User: The target is Archease, with this sequence: MNTDDQGFREIEHTADWSIEVWAPDMVGLLKEAAAGMYALSQTEIDDNFEVSRDFTLKIDDKESLVVDFLSELLYLGEMEQLAFNEFNLSLNNSLLIVTLRGGKITSQSKEIKAVTYHDLNIQTRDSLLWTNIVFDV

The starting minibinder is: NIPEEARRELVAVMRVLMGLGFELFGESEADPDVTDDELDALAEMMYYVQQIIRNADSAEKVVQYYAQFLEYRAEYERAVAERLQ

Backbone model:
Amino acid sequence: MNTDDQGFREIEHTADWSIEVWAPDMVGLLKEAAAGMYALSQTEIDDNFEVSRDFTLKIDDKESLVVDFLSELLYLGEMEQLAFNEFNLSLNNSLLIVTLRGGKITSQSKEIKAVTYHDLNIQTRDSLLWTNIVFDV
Amino acid sequence: NIPEEARRELVAVMRVLMGLGFELFGESEADPDVTDDELDALAEMMYYVQQIIRNADSAEKVVQYYAQFLEYRAEYERAVAERLQ
Repeated sequence: MNTDDQGFREIEHTADWSIEVWAPDMVGLLKEAAAGMYALSQTEIDDNFEVSRDFTLKIDDKESLVVDFLSELLYLGEMEQLAFNEFNLSLNNSLLIVTLRGGKITSQSKEIKAVTYHDLNIQTRDSLLWTNIVFDV
Repeated sequence: NIPEEARRELVAVMRVLMGLGFELFGESEADPDVTDDELDALAEMMYYVQQIIRNADSAEKVVQYYAQFLEYRAEYERAVAERLQ
């Protein structure tokens, strides 16, 4: 099975920190956005400790879902010092259901303060969903 | 403020609802036998359990969100009963 149809790329700017992400569907896009955010902030977790967290998000639109999802991850990092490397997502018209597995943050070289709506516009490119995501650091 | 035991029970309820959600929604597709009313009610139940957990330090918000949870639980049960007719 080919899994090369999703991913992310860090886009370095002198003033802004951003990534671009792509995937065949919204579930994939959210997973790659989370992985890209952690890569940008150079977040590492404890290999010896597994933690699970669950939450739900009401869906207004796709762009706000991306912002809300990543903001919940940032909240868990700030309040509980947790980050996640496994994502189980279930999506319908009104709700995203999230189960995360991960661990305690052991290092993080860049602090992300917030996810922004700047340049956030989910498009279809080559039959994949694509967007840029800009972070406030 | 809710007691820690009550918080743990709410987390357990959330886990049960999450299990139902994953079974009924699927990760990439919905179960074709489940109705939209059933899914919408389940989604609202999960949302309000999460709100209770997050606002456990406010008695006013706990009472408000619990009332909403109960309302959607009744809608869920009605929708399930209609599907099984």

Expert: Nothing here is measured; every structure and every effect on binding is a model's prediction.

User: In the first trial, is the binder variant M14→L/Y47→K predicted to outperform the starting design?

Expert: No, it is predicted to underperform. Neither design settles into a reliable pose, so contacts cannot explain the effect of these mutations in helices 1 and 2. The starting design remains the reference, the best so far, on which each trial builds.

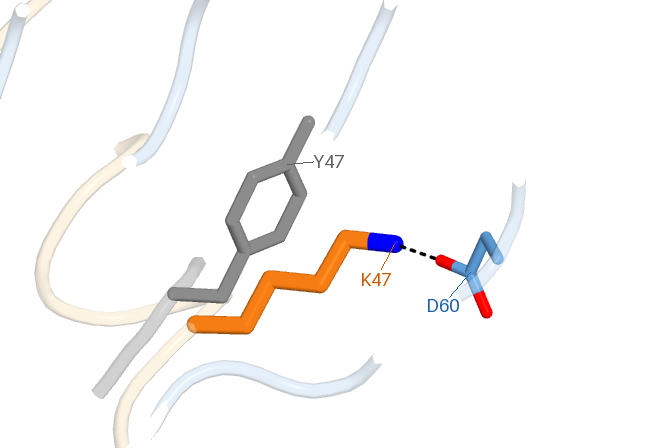
Y47→K near target D60, with the old binder laid onto the new pose, the old side chain gray, the new one orange and target residues blue. Here and below, any dashes link polar atoms that lie close in one sampled model; the text counts only contacts that most of the models share.

User: Evaluate Y47→F: is it a better, worse or equivalent binder in the predictions?

Expert: A better predicted binder. The complex now has a defined pose, with binder F47 in helix 2 resting against target K58. Removing the hydroxyl may suit the ring to the hydrocarbon part of that lysine. This becomes the reference.

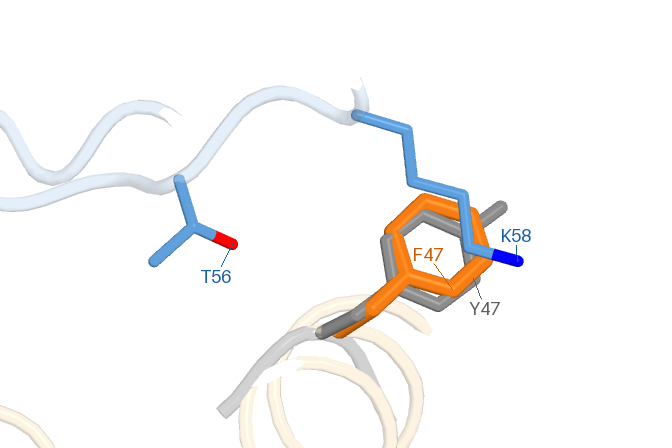
Y47→F beside target T56 and K58.

User: If E44→K/Q50→H were made, would it be expected to lose grip?

Expert: Yes, its predicted grip loosens. In the reference, binder E44 forms a salt bridge with target K58, while Q50 lies against target F55 and T56 and hydrogen-bonds to the T56 backbone. The variant has no dependable pose. Charge repulsion or a lost backbone bond could be responsible.

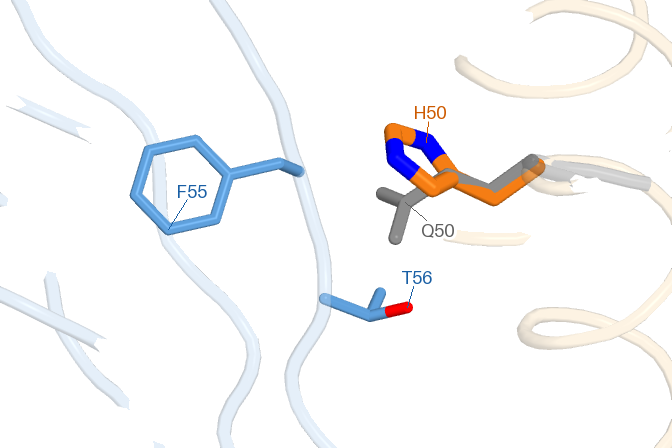
Q50→H laid onto the earlier pose, with target F55 and T56.

User: How does F22→L/F25→W bind compared with the reference?

Expert: It is predicted to bind more weakly. On binder helix 1, F22 contacts target N88, S90 and I97, and F25 contacts target L91, N92 and I97. The variant cannot be placed reliably, perhaps because shrinking one side chain and enlarging the other spoils the fit around I97.

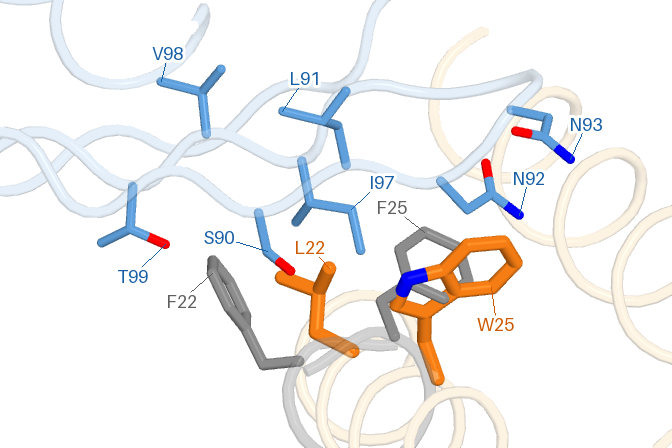
F22→L/F25→W laid onto the earlier pose, with target S90, L91, N92 and I97.

User: Does G19→P improve predicted binding?

Expert: No, predicted binding declines. Binder G19 has no stable target contact, yet the pose becomes uncertain. Proline lacks the backbone hydrogen that a helix needs, so it may distort helix 1.

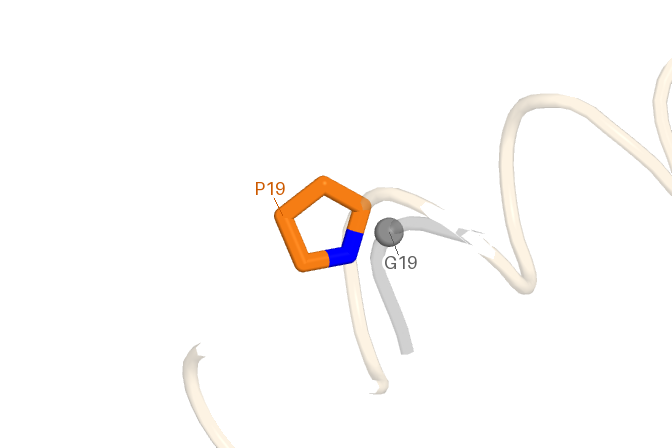
G19→P, with no target residue close enough to draw.

User: Does D40→N outperform the reference?

Expert: No, it underperforms in the model. Binder D40, in helix 2, only grazes target N92 and S94, and the neutral amide leaves the pose unresolved. Such light contacts do not explain the decline.

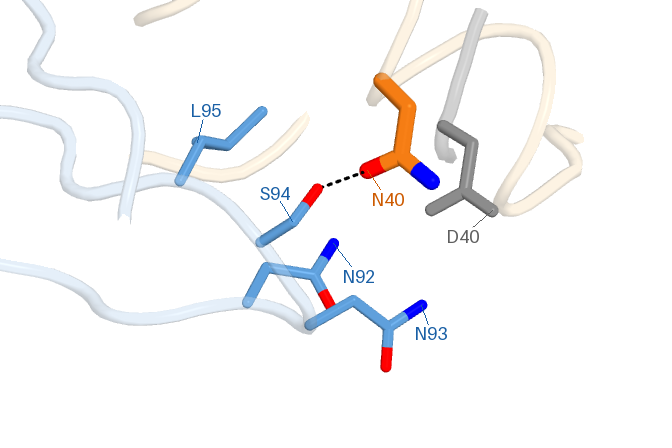
D40→N beside target N92, N93, S94 and L95.

User: Evaluate F25→Y/E44→Q: better, worse or equivalent?

Expert: A far better predicted binder, and the new reference. Binder Y25 keeps the old ring's contact with target I97, leaves L91 and now hydrogen-bonds to N92. Binder Q44 trades the salt bridge with target K58 for a hydrogen bond to S94 and packing against L95.

The pose also shifts: binder F22 moves from target N88 and S90 onto D54, F55 and T56, and binder M18 leaves target D54. Neutral hydrogen-bonding groups seem to suit the polar residues around this target loop, though neither mutation can be credited alone.

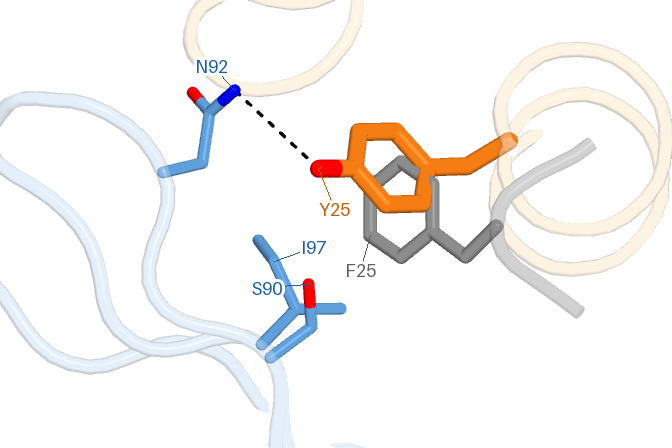
F25→Y with the old binder laid onto the new pose, beside target S90, N92 and I97.

User: Would F22→H/A43→V lose grip on the target?

Expert: Yes, its predicted grip loosens greatly. Binder F22 covers target D54, F55, T56 and I97, while A43 sits against target N92. No reliable pose survives. Histidine may be too polar for that strand surface, or branched valine may fit poorly in alanine's place.

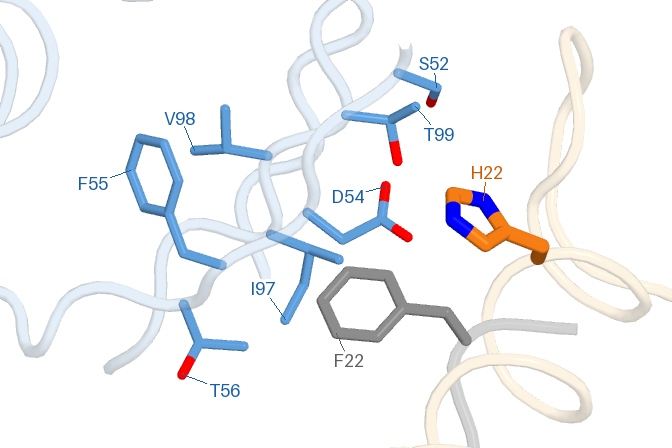
F22→H laid onto the earlier pose, with target D54, F55, T56 and I97.

User: Describe how D40→N/Q51→E binds compared with the reference.

Expert: It is predicted to bind more tightly, and both mutations carry forward. Binder D40 hydrogen-bonds to target N92 and touches N93, whereas N40 only brushes N92. Binder position 51 has no lasting contact either way, so the contacts do not explain the gain. Since D40→N alone is unfavorable in the earlier design, the changed background or Q51→E may make the difference.

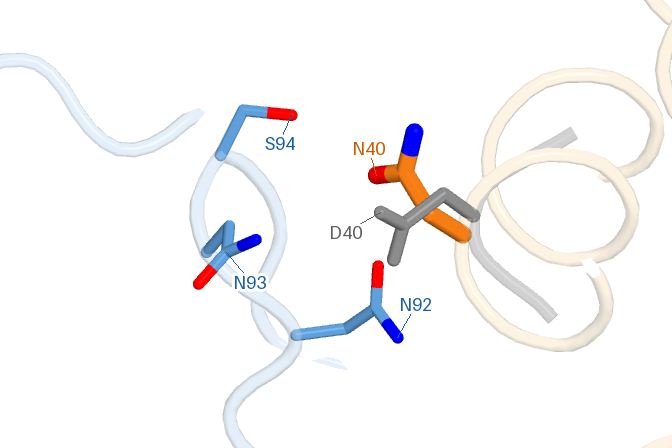
D40→N beside target N92, N93 and S94.

User: Has binding improved with F22→N/Y25→W?

Expert: No, predicted binding declines sharply. In the reference, binder F22 spans two target strands, and Y25 hydrogen-bonds to target S90 and N92 while touching I97. The variant's placement is uncertain. Asparagine offers less packing surface and tryptophan lacks the hydroxyl, so either could hurt.

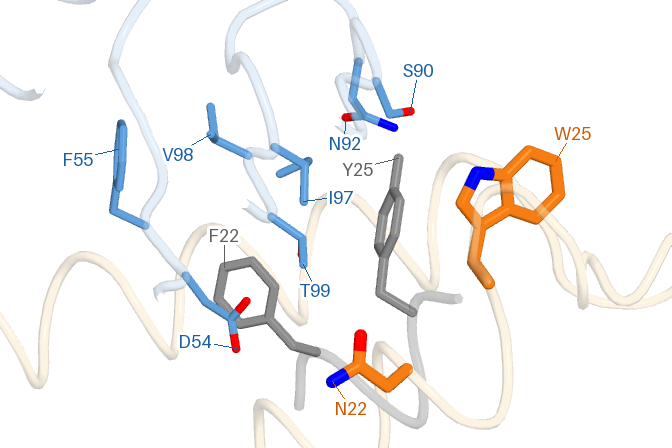
F22→N/Y25→W laid onto the earlier pose, with target D54, F55, S90, N92 and I97.

User: Does E4→S/E23→R outperform the reference?

Expert: No, it is predicted to underperform by a wide margin. Neither glutamate in binder helix 1 consistently touches the target, yet the variant lacks a trustworthy pose. Contacts give no explanation, though altered charge or helix stability might.

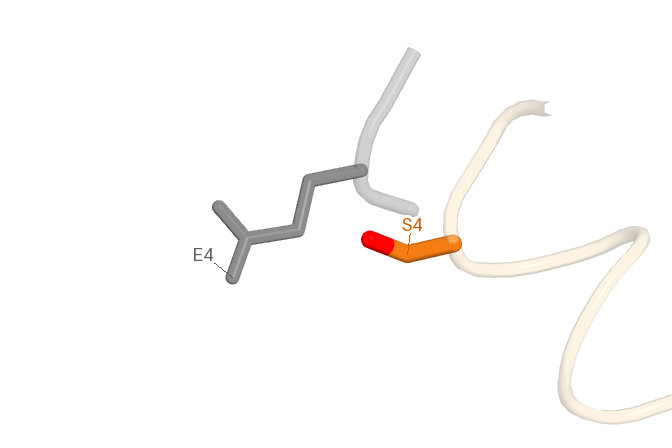
E4→S laid onto the earlier pose, with no target residue close enough to draw.

User: Evaluate F22→V: better, worse or equivalent?

Expert: A far worse predicted binder. Without the ring that lies across target D54, F55, T56 and I97, no clear pose emerges. This single mutation suggests that hydrophobicity alone is insufficient at binder position 22: valine is probably too short to span both strands.

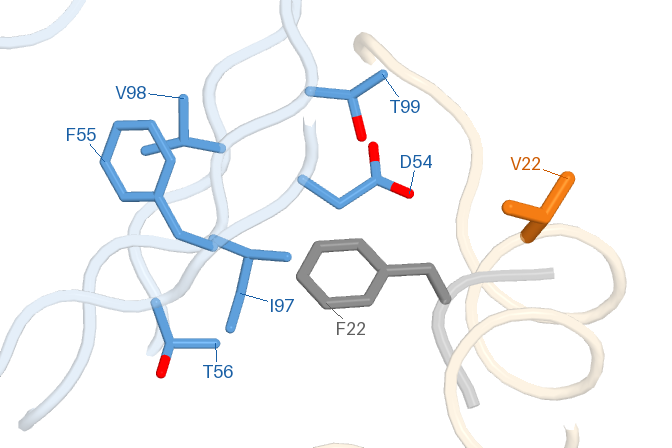
F22→V laid onto the earlier pose, with target D54, F55, T56 and I97.

User: If V13→E/A59→S were made, would it lose grip?

Expert: No, its grip is expected to tighten, making it the reference. These binder positions, in helices 1 and 3, make no persistent target contact before or after, and binder Y25 even loses its hydrogen bond to target S90. The contacts leave this gain unexplained.

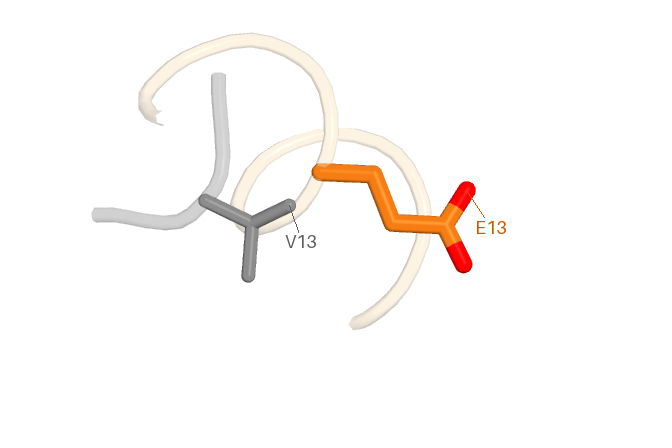
V13→E, with no target residue close enough to draw.

User: How does F22→D/Y25→H bind relative to the reference?

Expert: Far more weakly, the model predicts. Both original binder rings touch target I97, and Y25 also hydrogen-bonds to target N92. The variant has no settled pose. Aspartate may be repelled by target D54, and the shorter histidine may not reach N92.

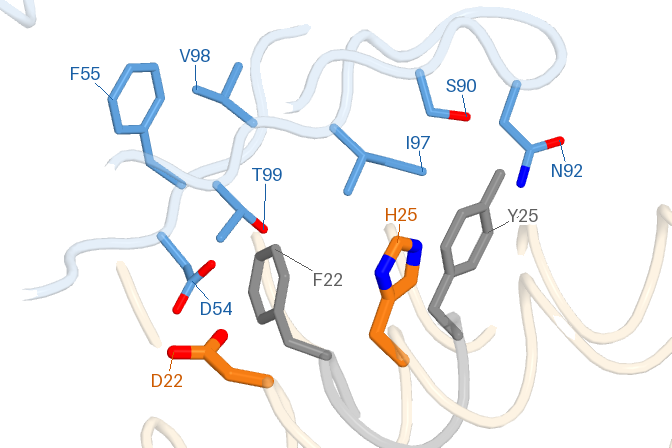
F22→D/Y25→H beside target D54, F55, N92 and I97.

User: Does A43→L/M46→L improve binding?

Expert: No, predicted binding falls steeply. On binder helix 2, A43 meets target N92 and M46 meets target T56, but with the leucines the pose is doubtful. Leucine could crowd the first site or fit the second less well than flexible methionine.

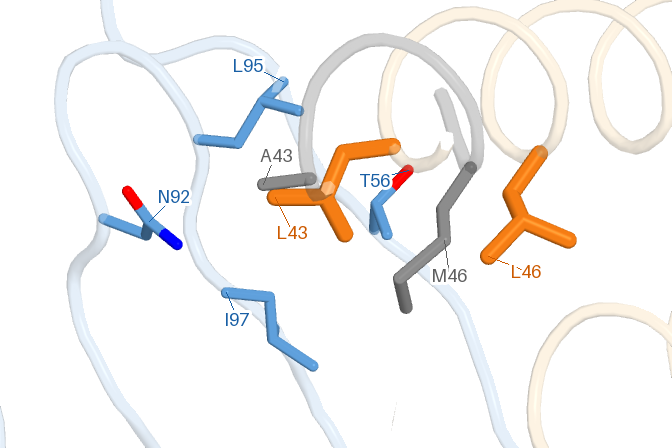
A43→L/M46→L beside target T56, N92, L95 and I97.

User: Does N40→Q/A43→R outperform the reference?

Expert: No, it falls far short in the predictions. Binder N40 hydrogen-bonds to target N93 in the current reference, while Q40 bonds to N92 and S94 instead. Binder R43 keeps alanine's contact with target N92 and reaches I97, as binder M46 now does too. Binder Y25 switches its hydrogen bond from target N92 to S90. The longer side chains may disturb the arrangement around N92 more than their new contacts repay.

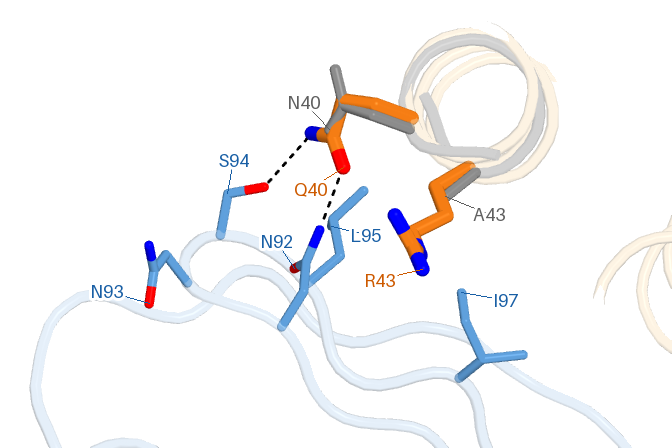
N40→Q/A43→R beside target N92, N93, S94 and I97.

User: Evaluate N40→L/Q44→L: better, worse or equivalent?

Expert: A much worse binder, as modelled. Binder L44 still rests on target L95 and L40 skims target N92 and N93, but the hydrogen bonds from these positions to S94 and N93 disappear. A new one from the backbone of binder L39 to target N92 apparently cannot compensate. The loop seems to need polar partners.

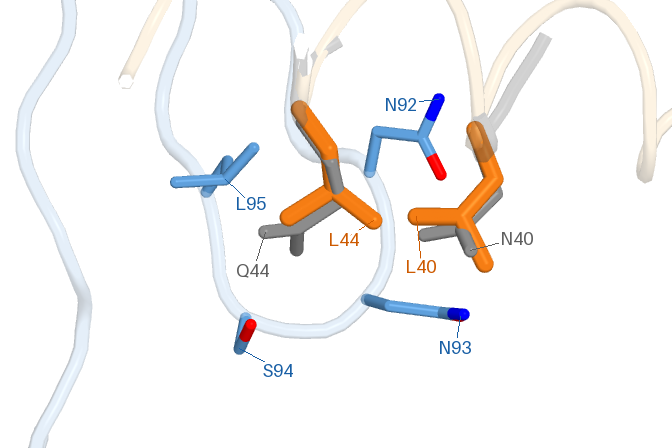
N40→L/Q44→L beside target N92, N93, S94 and L95.

User: Would F22→M/F47→K lose grip on the target?

Expert: Yes, its computed grip is far looser. Binder F22 normally covers the strand patch, and F47 lies against target K58 and L95. With both rings gone, the pose is unreliable. Methionine may be a poor substitute for a flat ring, and lysine may repel target K58.

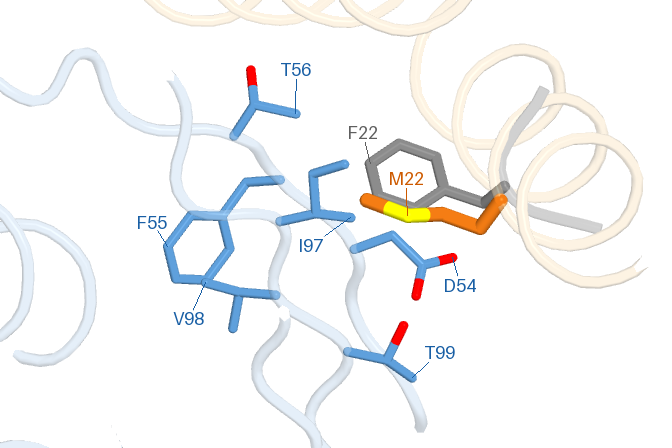
F22→M beside target D54, F55, T56 and I97.

User: Describe how F22→Q binds compared with the reference.

Expert: It is predicted to bind far more weakly. The packing of binder F22 against target D54, F55, T56 and I97 gives way to an uncertain pose. A flexible polar amide probably cannot replace the ring's broad nonpolar face.

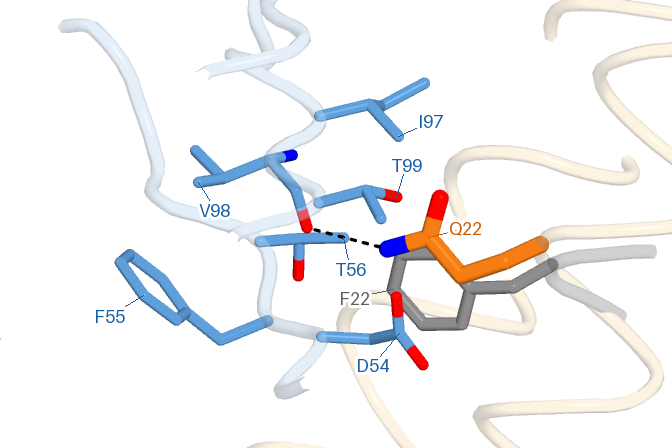
F22→Q beside target D54, F55, T56 and I97.

User: Which design is best overall, and what does this target want from a binder?

Expert: The best carries V13→E/F25→Y/D40→N/E44→Q/Y47→F/Q51→E/A59→S. It is predicted to bind far better than the start, with a confidently modelled interface.

Its sequence is: NIPEEARRELVAEMRVLMGLGFELYGESEADPDVTDDELNALAQMMFYVQEIIRNADSSEKVVQYYAQFLEYRAEYERAVAERLQ

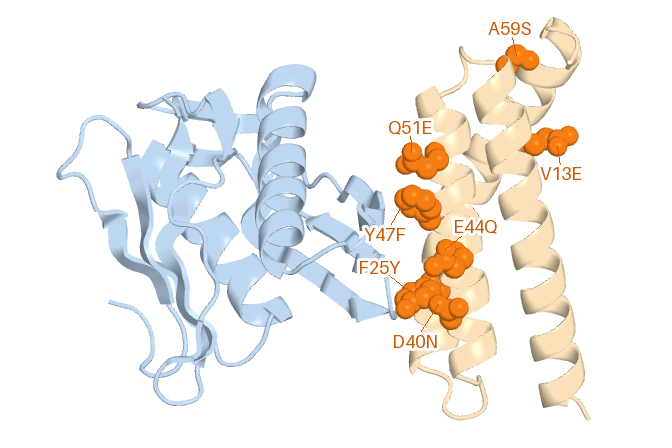
The whole final complex, with the target pale blue, the binder pale orange and side chains that differ from the start as orange spheres.

The predictions favor aromatic side chains against the target's strands: binder F22 on target D54, F55, T56 and I97; binder Y25 on target I97, with a hydrogen bond to N92; and binder F47 on target K58 and L95. At the loop they favor neutral amides, with binder N40 and Q44 bonding to target N93 and S94 respectively, and a small binder A43 against target N92.

Binder M46 adds packing on target T56, and binder Q50 contacts target F55 and hydrogen-bonds to T56, including its backbone. Binder E29 hydrogen-bonds to target S90, and binder R54 forms a salt bridge with target E72, though no trial varies either.

Above all, the predictions argue against replacing binder F22. They also disfavor proline at position 19 and, on the less certain evidence of paired mutations, tryptophan or histidine at 25, bulk at 43, leucines facing the loop, and lysines near target K58.